Student: The target is an ArsR-family DNA-binding transcriptional regulator from Pseudonocardia: MGEQLSSHVADLVEDQPLDGVETVAGAAAELFKALADPLRLQLVGLARQAPDAELCFCDLIEAFPQPQSTLSHHLSVLVKAGVMSRERRGTWSWYRLEPDLVDQINDALSLDGMLHQLLRLEHADNPKLISRDGDLLSRCEPPESAEDDTERA

The starting design is an 89-residue minibinder: SLPDEEQVKGYLNMIKLMKRFLLLQLLEAESEEQKEKLRKNVEKGRKQANALYKVIEELAKDDPEAMKELEKVKKAFNKGMNEIEKHVQ

How does it sit on the target?

Tutor: Its first helix makes most of the contacts, running past target K80, E30, the loop around L18, M114 and the helix from L5 to V13. The second lies against target D100 to D107, and the third reaches target L5, H8 and L12. All structures and outcomes here come from computed predictions of the interface, not from measurements.

Student: What does Y11I+V55I do to the binder?

Tutor: Y11 rests against target E30 and L31 and hydrogen-bonds to the backbone of A81, a residue V55 also touches. The pair comes out behind in the prediction. No reliable pose emerges, but isoleucine lacks tyrosine's reach and hydroxyl, which may matter.

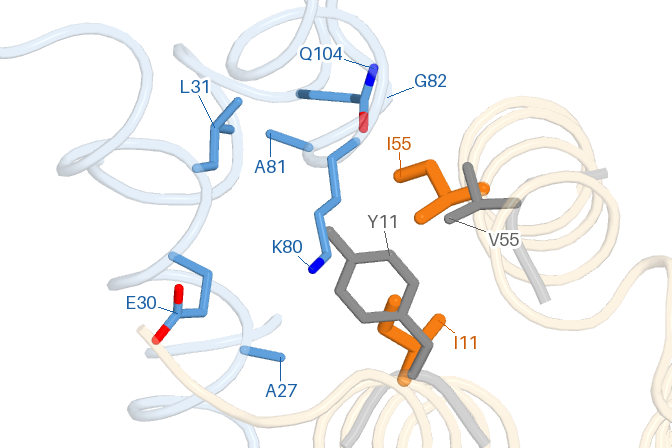
Y11I+V55I near target E30, L31 and A81, with old side chains gray, new ones orange and target residues blue. The close-ups each come from a single predicted structure, whose polar contacts are dashed; only those that persist from model to model count as bonds in the text.

Student: What about R20A+G80F?

Tutor: R20 hydrogen-bonds to the target backbone at V13 and Q16, while G80 has no steady contact. Predicted affinity decreases sharply, and the binder's placement is uncertain. Either losing the long arginine or crowding a ring into a glycine site could be responsible.

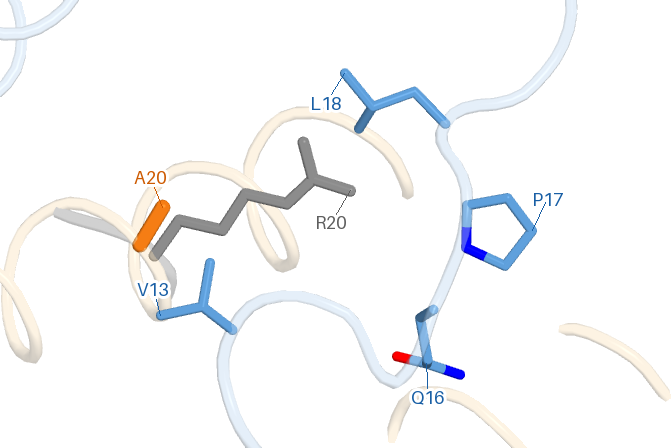
R20A, overlaid on the earlier pose, near target V13, Q16 and L18.

Student: And Q48H+H87F?

Tutor: Q48 lies against target D100 and Q104 and hydrogen-bonds to D107, and H87 touches target L5. This step is expected to hurt. Histidine may not reproduce glutamine's hydrogen bond, though there is no dependable pose to check.

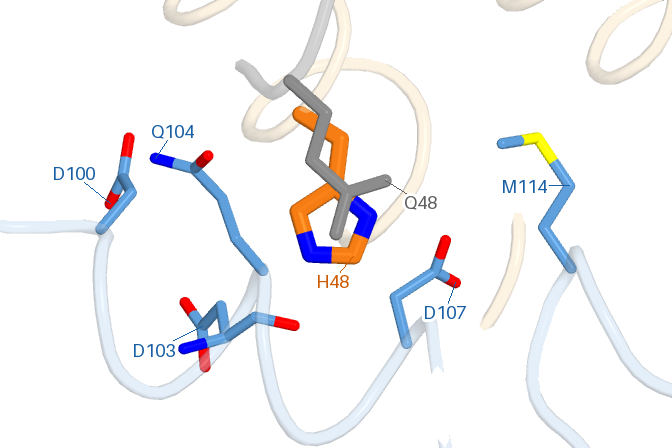
Q48H near target D100, Q104 and D107.

Student: How does L22M+N41V fare?

Tutor: L22 sits against target M114, which N41 only grazes. The variant comes out behind in the prediction, with no clear placement, and the contacts do not explain why.

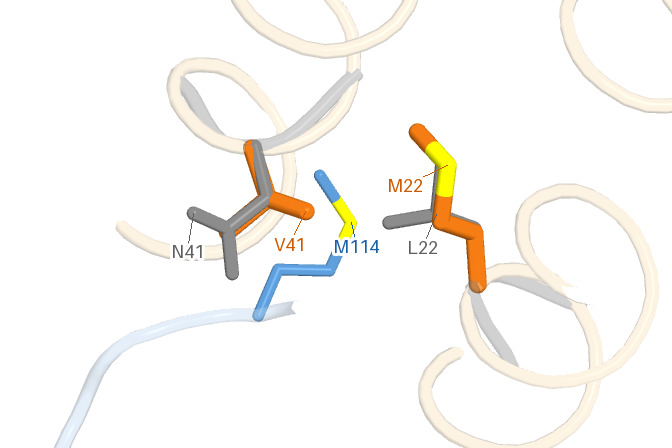
L22M+N41V, overlaid on the earlier pose, beside target M114.

Student: What happens with L23F+K44L?

Tutor: L23 nestles against target L12 and V13, and K44 forms a salt bridge with target D107. Predicted affinity decreases greatly, leaving the pose unresolved. The ring may be too bulky, and leucine cannot keep the salt bridge, but these effects cannot be separated.

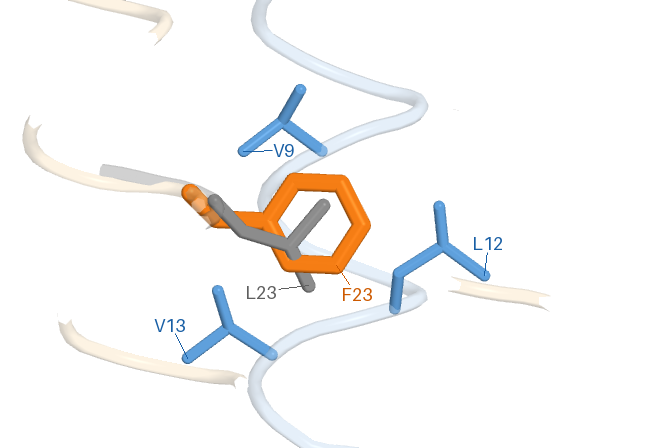
L23F, overlaid on the earlier pose, near target V9, L12 and V13.

Student: And Q7Y+G45F?

Tutor: Q7 touches target E30 and hydrogen-bonds to the backbone of K80, while G45 has no regular partner. These substitutions are expected to hurt. The geometry is uncertain, but either new ring could crowd its surroundings.

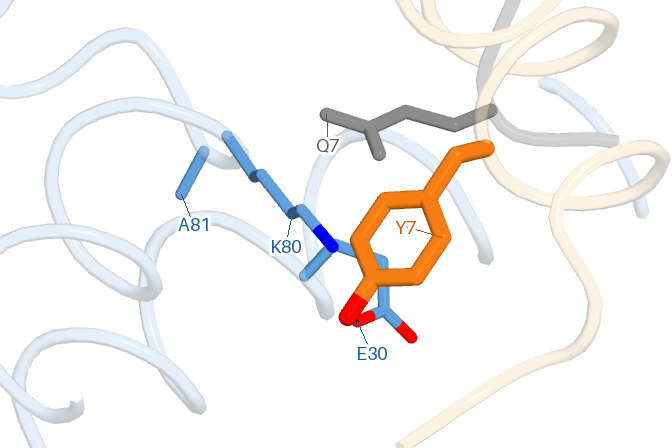
Q7Y near target E30, K80 and A81.

Student: What of K72R+V73E?

Tutor: Both original residues just brush target Q16. Predicted affinity decreases, and no convincing pose appears. Such faint contacts offer little explanation.

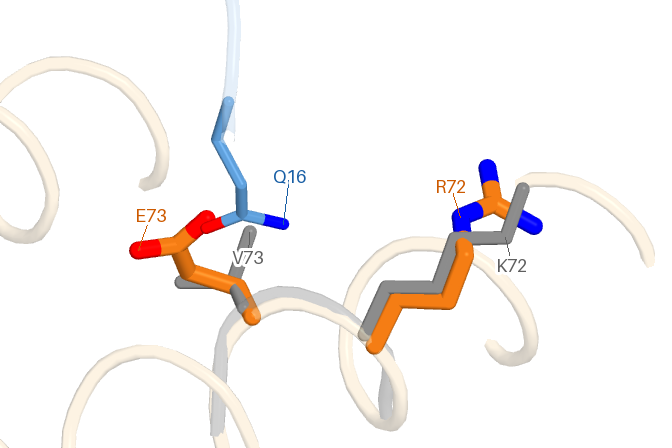
K72R+V73E, overlaid on the earlier pose, beside target Q16.

Student: What does F21A+V73I do?

Tutor: F21 lies against target M114, Q117 and L118, and V73 skims target Q16. The prediction is about level, so the start remains the working design. A21 has no steady contact, and I73 still skims Q16. Binder R20 loses its backbone hydrogen bonds and L24 leaves target V13, but binder M14 gains target L31 and binder L17 gains target L118. Those gains may offset the losses.

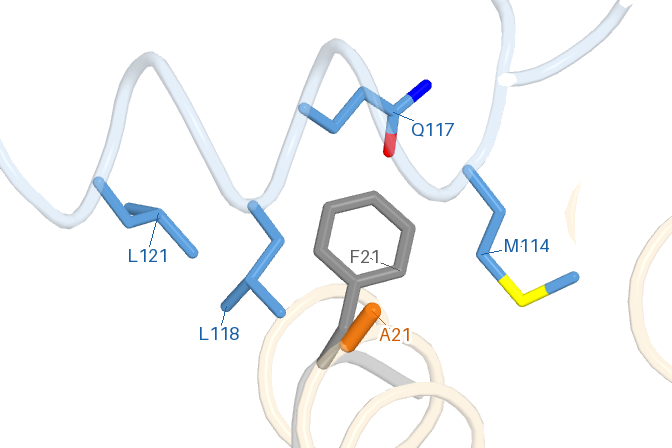
F21A near target M114, Q117 and L118.

Student: How about G10P+K44L?

Tutor: G10 lightly touches target A27, and K44 pairs with target D107. This step comes out behind in the prediction, without a trustworthy pose. Proline tends to disrupt helices, and the salt bridge is again removed, so either could contribute.

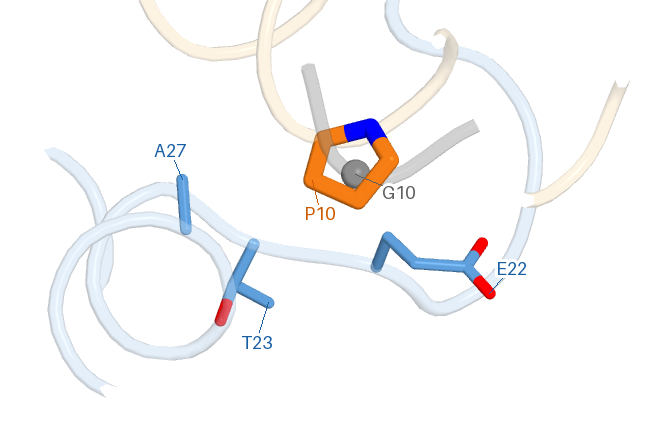
G10P near target E22, T23 and A27.

Student: And K16F+K79M?

Tutor: K16 lies along target Q16 and L18 and hydrogen-bonds to the backbone of P17, while K79 touches target L12. Predicted affinity decreases, and the new contacts are unclear. Removing two positive charges near an acidic target loop may be unfavorable.

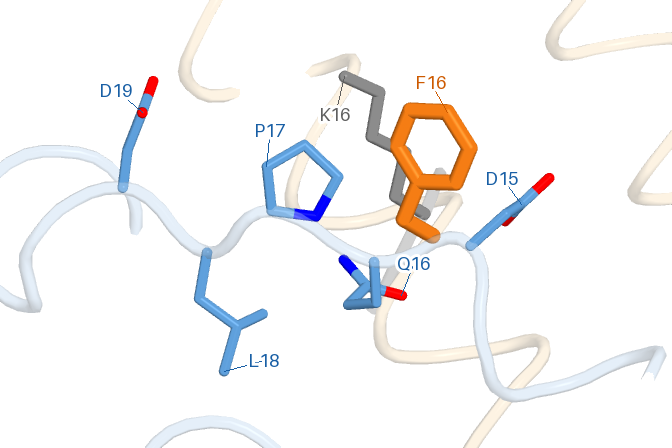
K16F beside target residues D15 to D19.

Student: What about L23F+A51K?

Tutor: L23 contacts target L12 and V13, and A51 contacts target L101. The variant comes out far behind in the prediction and cannot be placed reliably. Both steps containing L23F show large losses, which suggests the ring fits poorly, although neither isolates it.

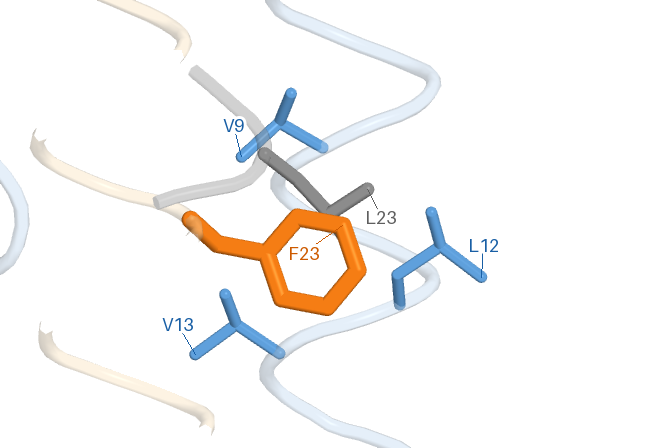
L23F near target V9, L12 and V13.

Student: How does N13H+K19Y fare?

Tutor: N13 touches target L18 and hydrogen-bonds to the backbone of D19. K19 bonds to the backbone of target L12 and forms a salt bridge with D15. Predicted affinity increases, and this becomes the working design.

H13 lies against target E22 and T23, hydrogen-bonding to the E22 backbone and to E122. Y19 keeps the backbone bond and rests on target L12 and Q16. Elsewhere, binder L2, K9 and L17 gain target E30, E22 and L118 respectively, while binder K16 loses its loop contacts. Histidine may help by bridging two target segments, and tyrosine by offering a broad surface with a polar tip, but neither can be credited alone.

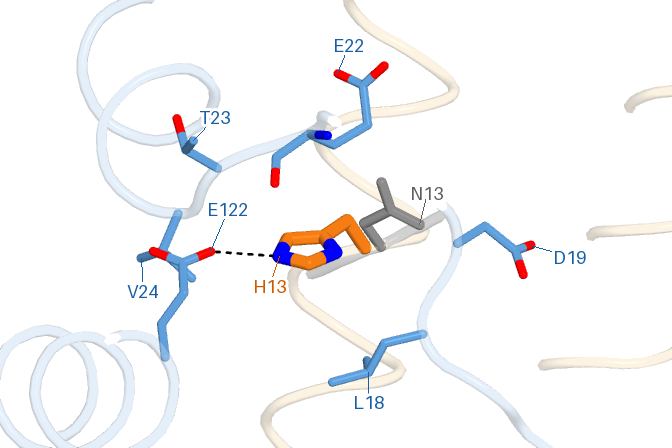
N13H near target L18, E22, T23 and E122.

Student: What does L2I+L27Y do from there?

Tutor: L2 touches target E30, and L27 fits against target L5, S6 and V9. The pair is expected to hurt badly, and no firm pose results. Tyrosine may be too large for that site, though L2I could also contribute.

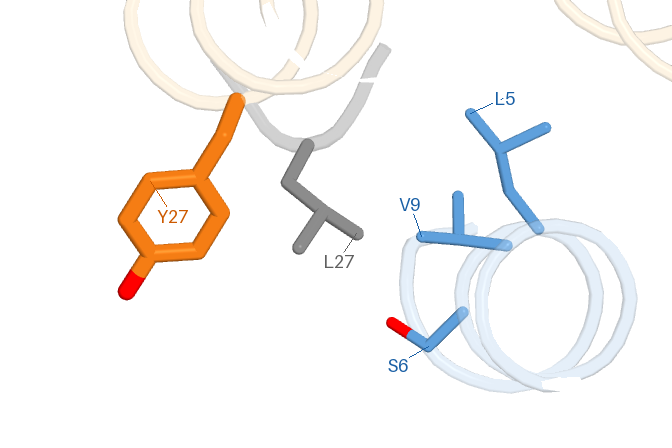
L27Y near target L5, S6 and V9.

Student: And Q7N+A51R?

Tutor: In the working design, Q7 contacts target E30 and A51 only grazes target Q104. This step comes out ahead in the prediction, and both substitutions carry forward. N7 retains E30, while R51 lies against Q104 and hydrogen-bonds to it. Binder D4 and Y11 also gain contacts with target K80. Arginine plausibly reaches a polar partner that alanine hardly can. A long, positive residue being tolerated here also casts more suspicion on L23F in the earlier L23F+A51K.

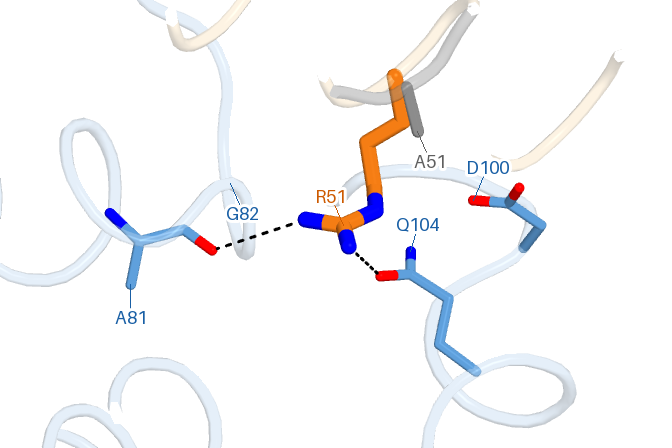
A51R near target A81, D100 and Q104.

Student: What happens with K9E+L17A?

Tutor: K9 touches target E22, and L17 sits among target L18, V24, L118, L121 and E122. Predicted affinity is essentially unchanged, so neither substitution is kept. E9 puts a negative charge beside E22, and A17 retains only L18. Other contacts rearrange, with binder H13 gaining target V24, but they do not clearly explain why so little is lost overall.

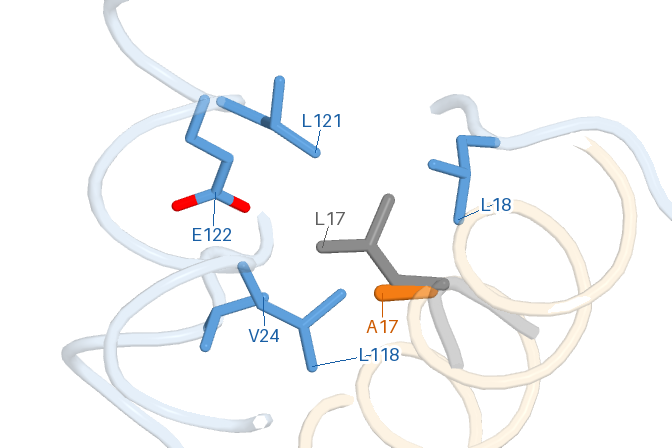
L17A near target L18, V24, L118 and L121.

Student: What about L24V+H87Q?

Tutor: L24 just brushes target V9 and L121, and H87 rests on target L5. Predicted affinity decreases steeply, with no settled pose. Valine is shorter than leucine and less suited to helices, while glutamine may cover L5 less well than a ring does. Either might matter.

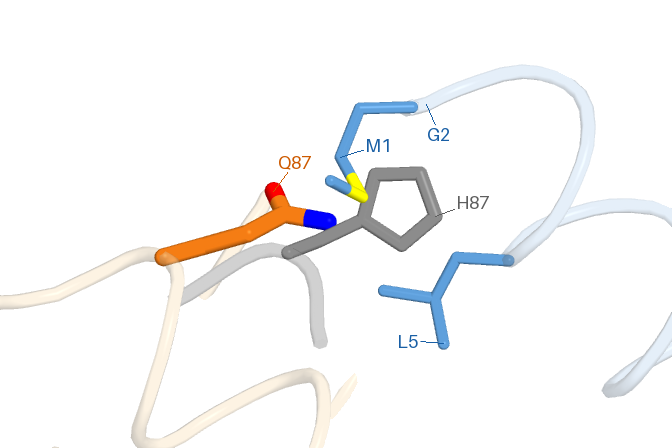
H87Q near target M1, G2 and L5.

Student: And E6H+L24Y?

Tutor: E6 makes glancing contact with target E22, as L24 does with target V9 and L121. The pair is expected to help and joins the working design. H6 hydrogen-bonds to target E22, and Y24 settles against target V9, V13 and L121. Binder K16 also regains its bond to the target P17 backbone. Probably histidine relieves repulsion between two acids while tyrosine fills a hydrophobic gap, though their separate shares are unknown.

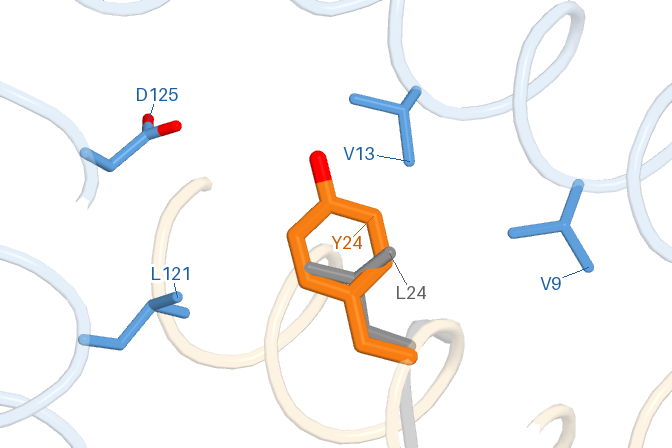
L24Y near target V9, V13 and L121.

Student: How does G10H+H87M fare?

Tutor: G10 skims target E22 and A27, and H87 touches target L5. The variant comes out far behind in the prediction. M87 still touches L5, while H10 hydrogen-bonds to the target backbone at V21 and T23 and presses against E22, G26 and A27. However, the pose shifts, and binder H13 and K16 lose their bonds to the target backbone. The larger residue at position 10 may push the helix out of place despite its new contacts, though H87M cannot be excluded.

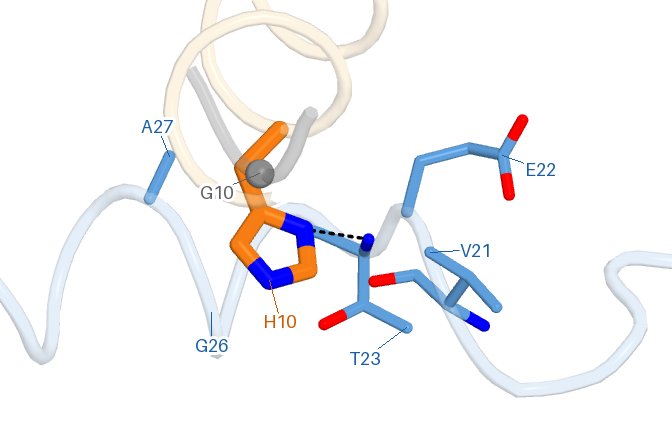
G10H near target V21, E22, T23 and A27.

Student: Which design is best overall?

Tutor: The working design carrying E6H+Q7N+N13H+K19Y+L24Y+A51R comes out far ahead of the start in the prediction, and its interface is modelled with confidence. Its sequence is: SLPDEHNVKGYLHMIKLMYRFLLYQLLEAESEEQKEKLRKNVEKGRKQANRLYKVIEELAKDDPEAMKELEKVKKAFNKGMNEIEKHVQ

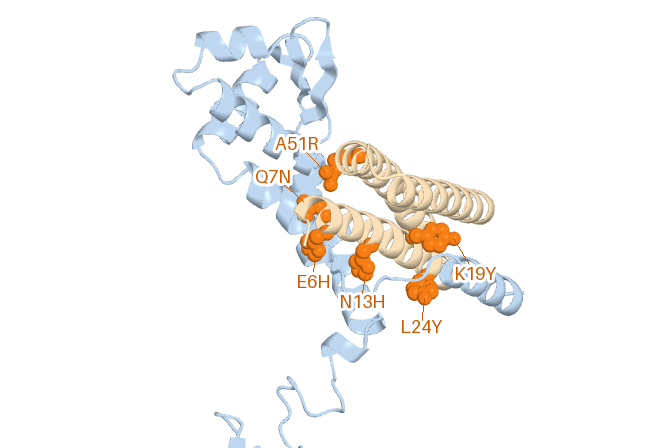
The whole final complex, with the target pale blue, the binder pale orange and side chains that differ from the start as orange spheres.

Student: So what does this target want from a binder?

Tutor: The predictions favor a long first helix that covers hydrophobic surface and offers hydrogen bonds along its edges. Binder Y19, L23, Y24 and L27 cover the target helix from L5 to V13, with tyrosine favored at 19 and 24 and leucine at 23 and 27. Binder M14, L17, M18 and F21 meet the surface around target V24, M114 and L118, although alanine at 17 or 21 is tolerated in the pairs tried.

For polar contacts, they favor histidines at binder 6 and 13 near target E22, asparagine at 7 beside target E30, and arginine at 51 reaching target Q104. They also favor keeping binder G10, Y11, R20 and H87. The things to avoid appear to be proline or bulk at 10, aromatic rings at 23 and 27, and a shorter side chain at 24. Because every substitution comes with a partner, each preference remains an inference from paired changes.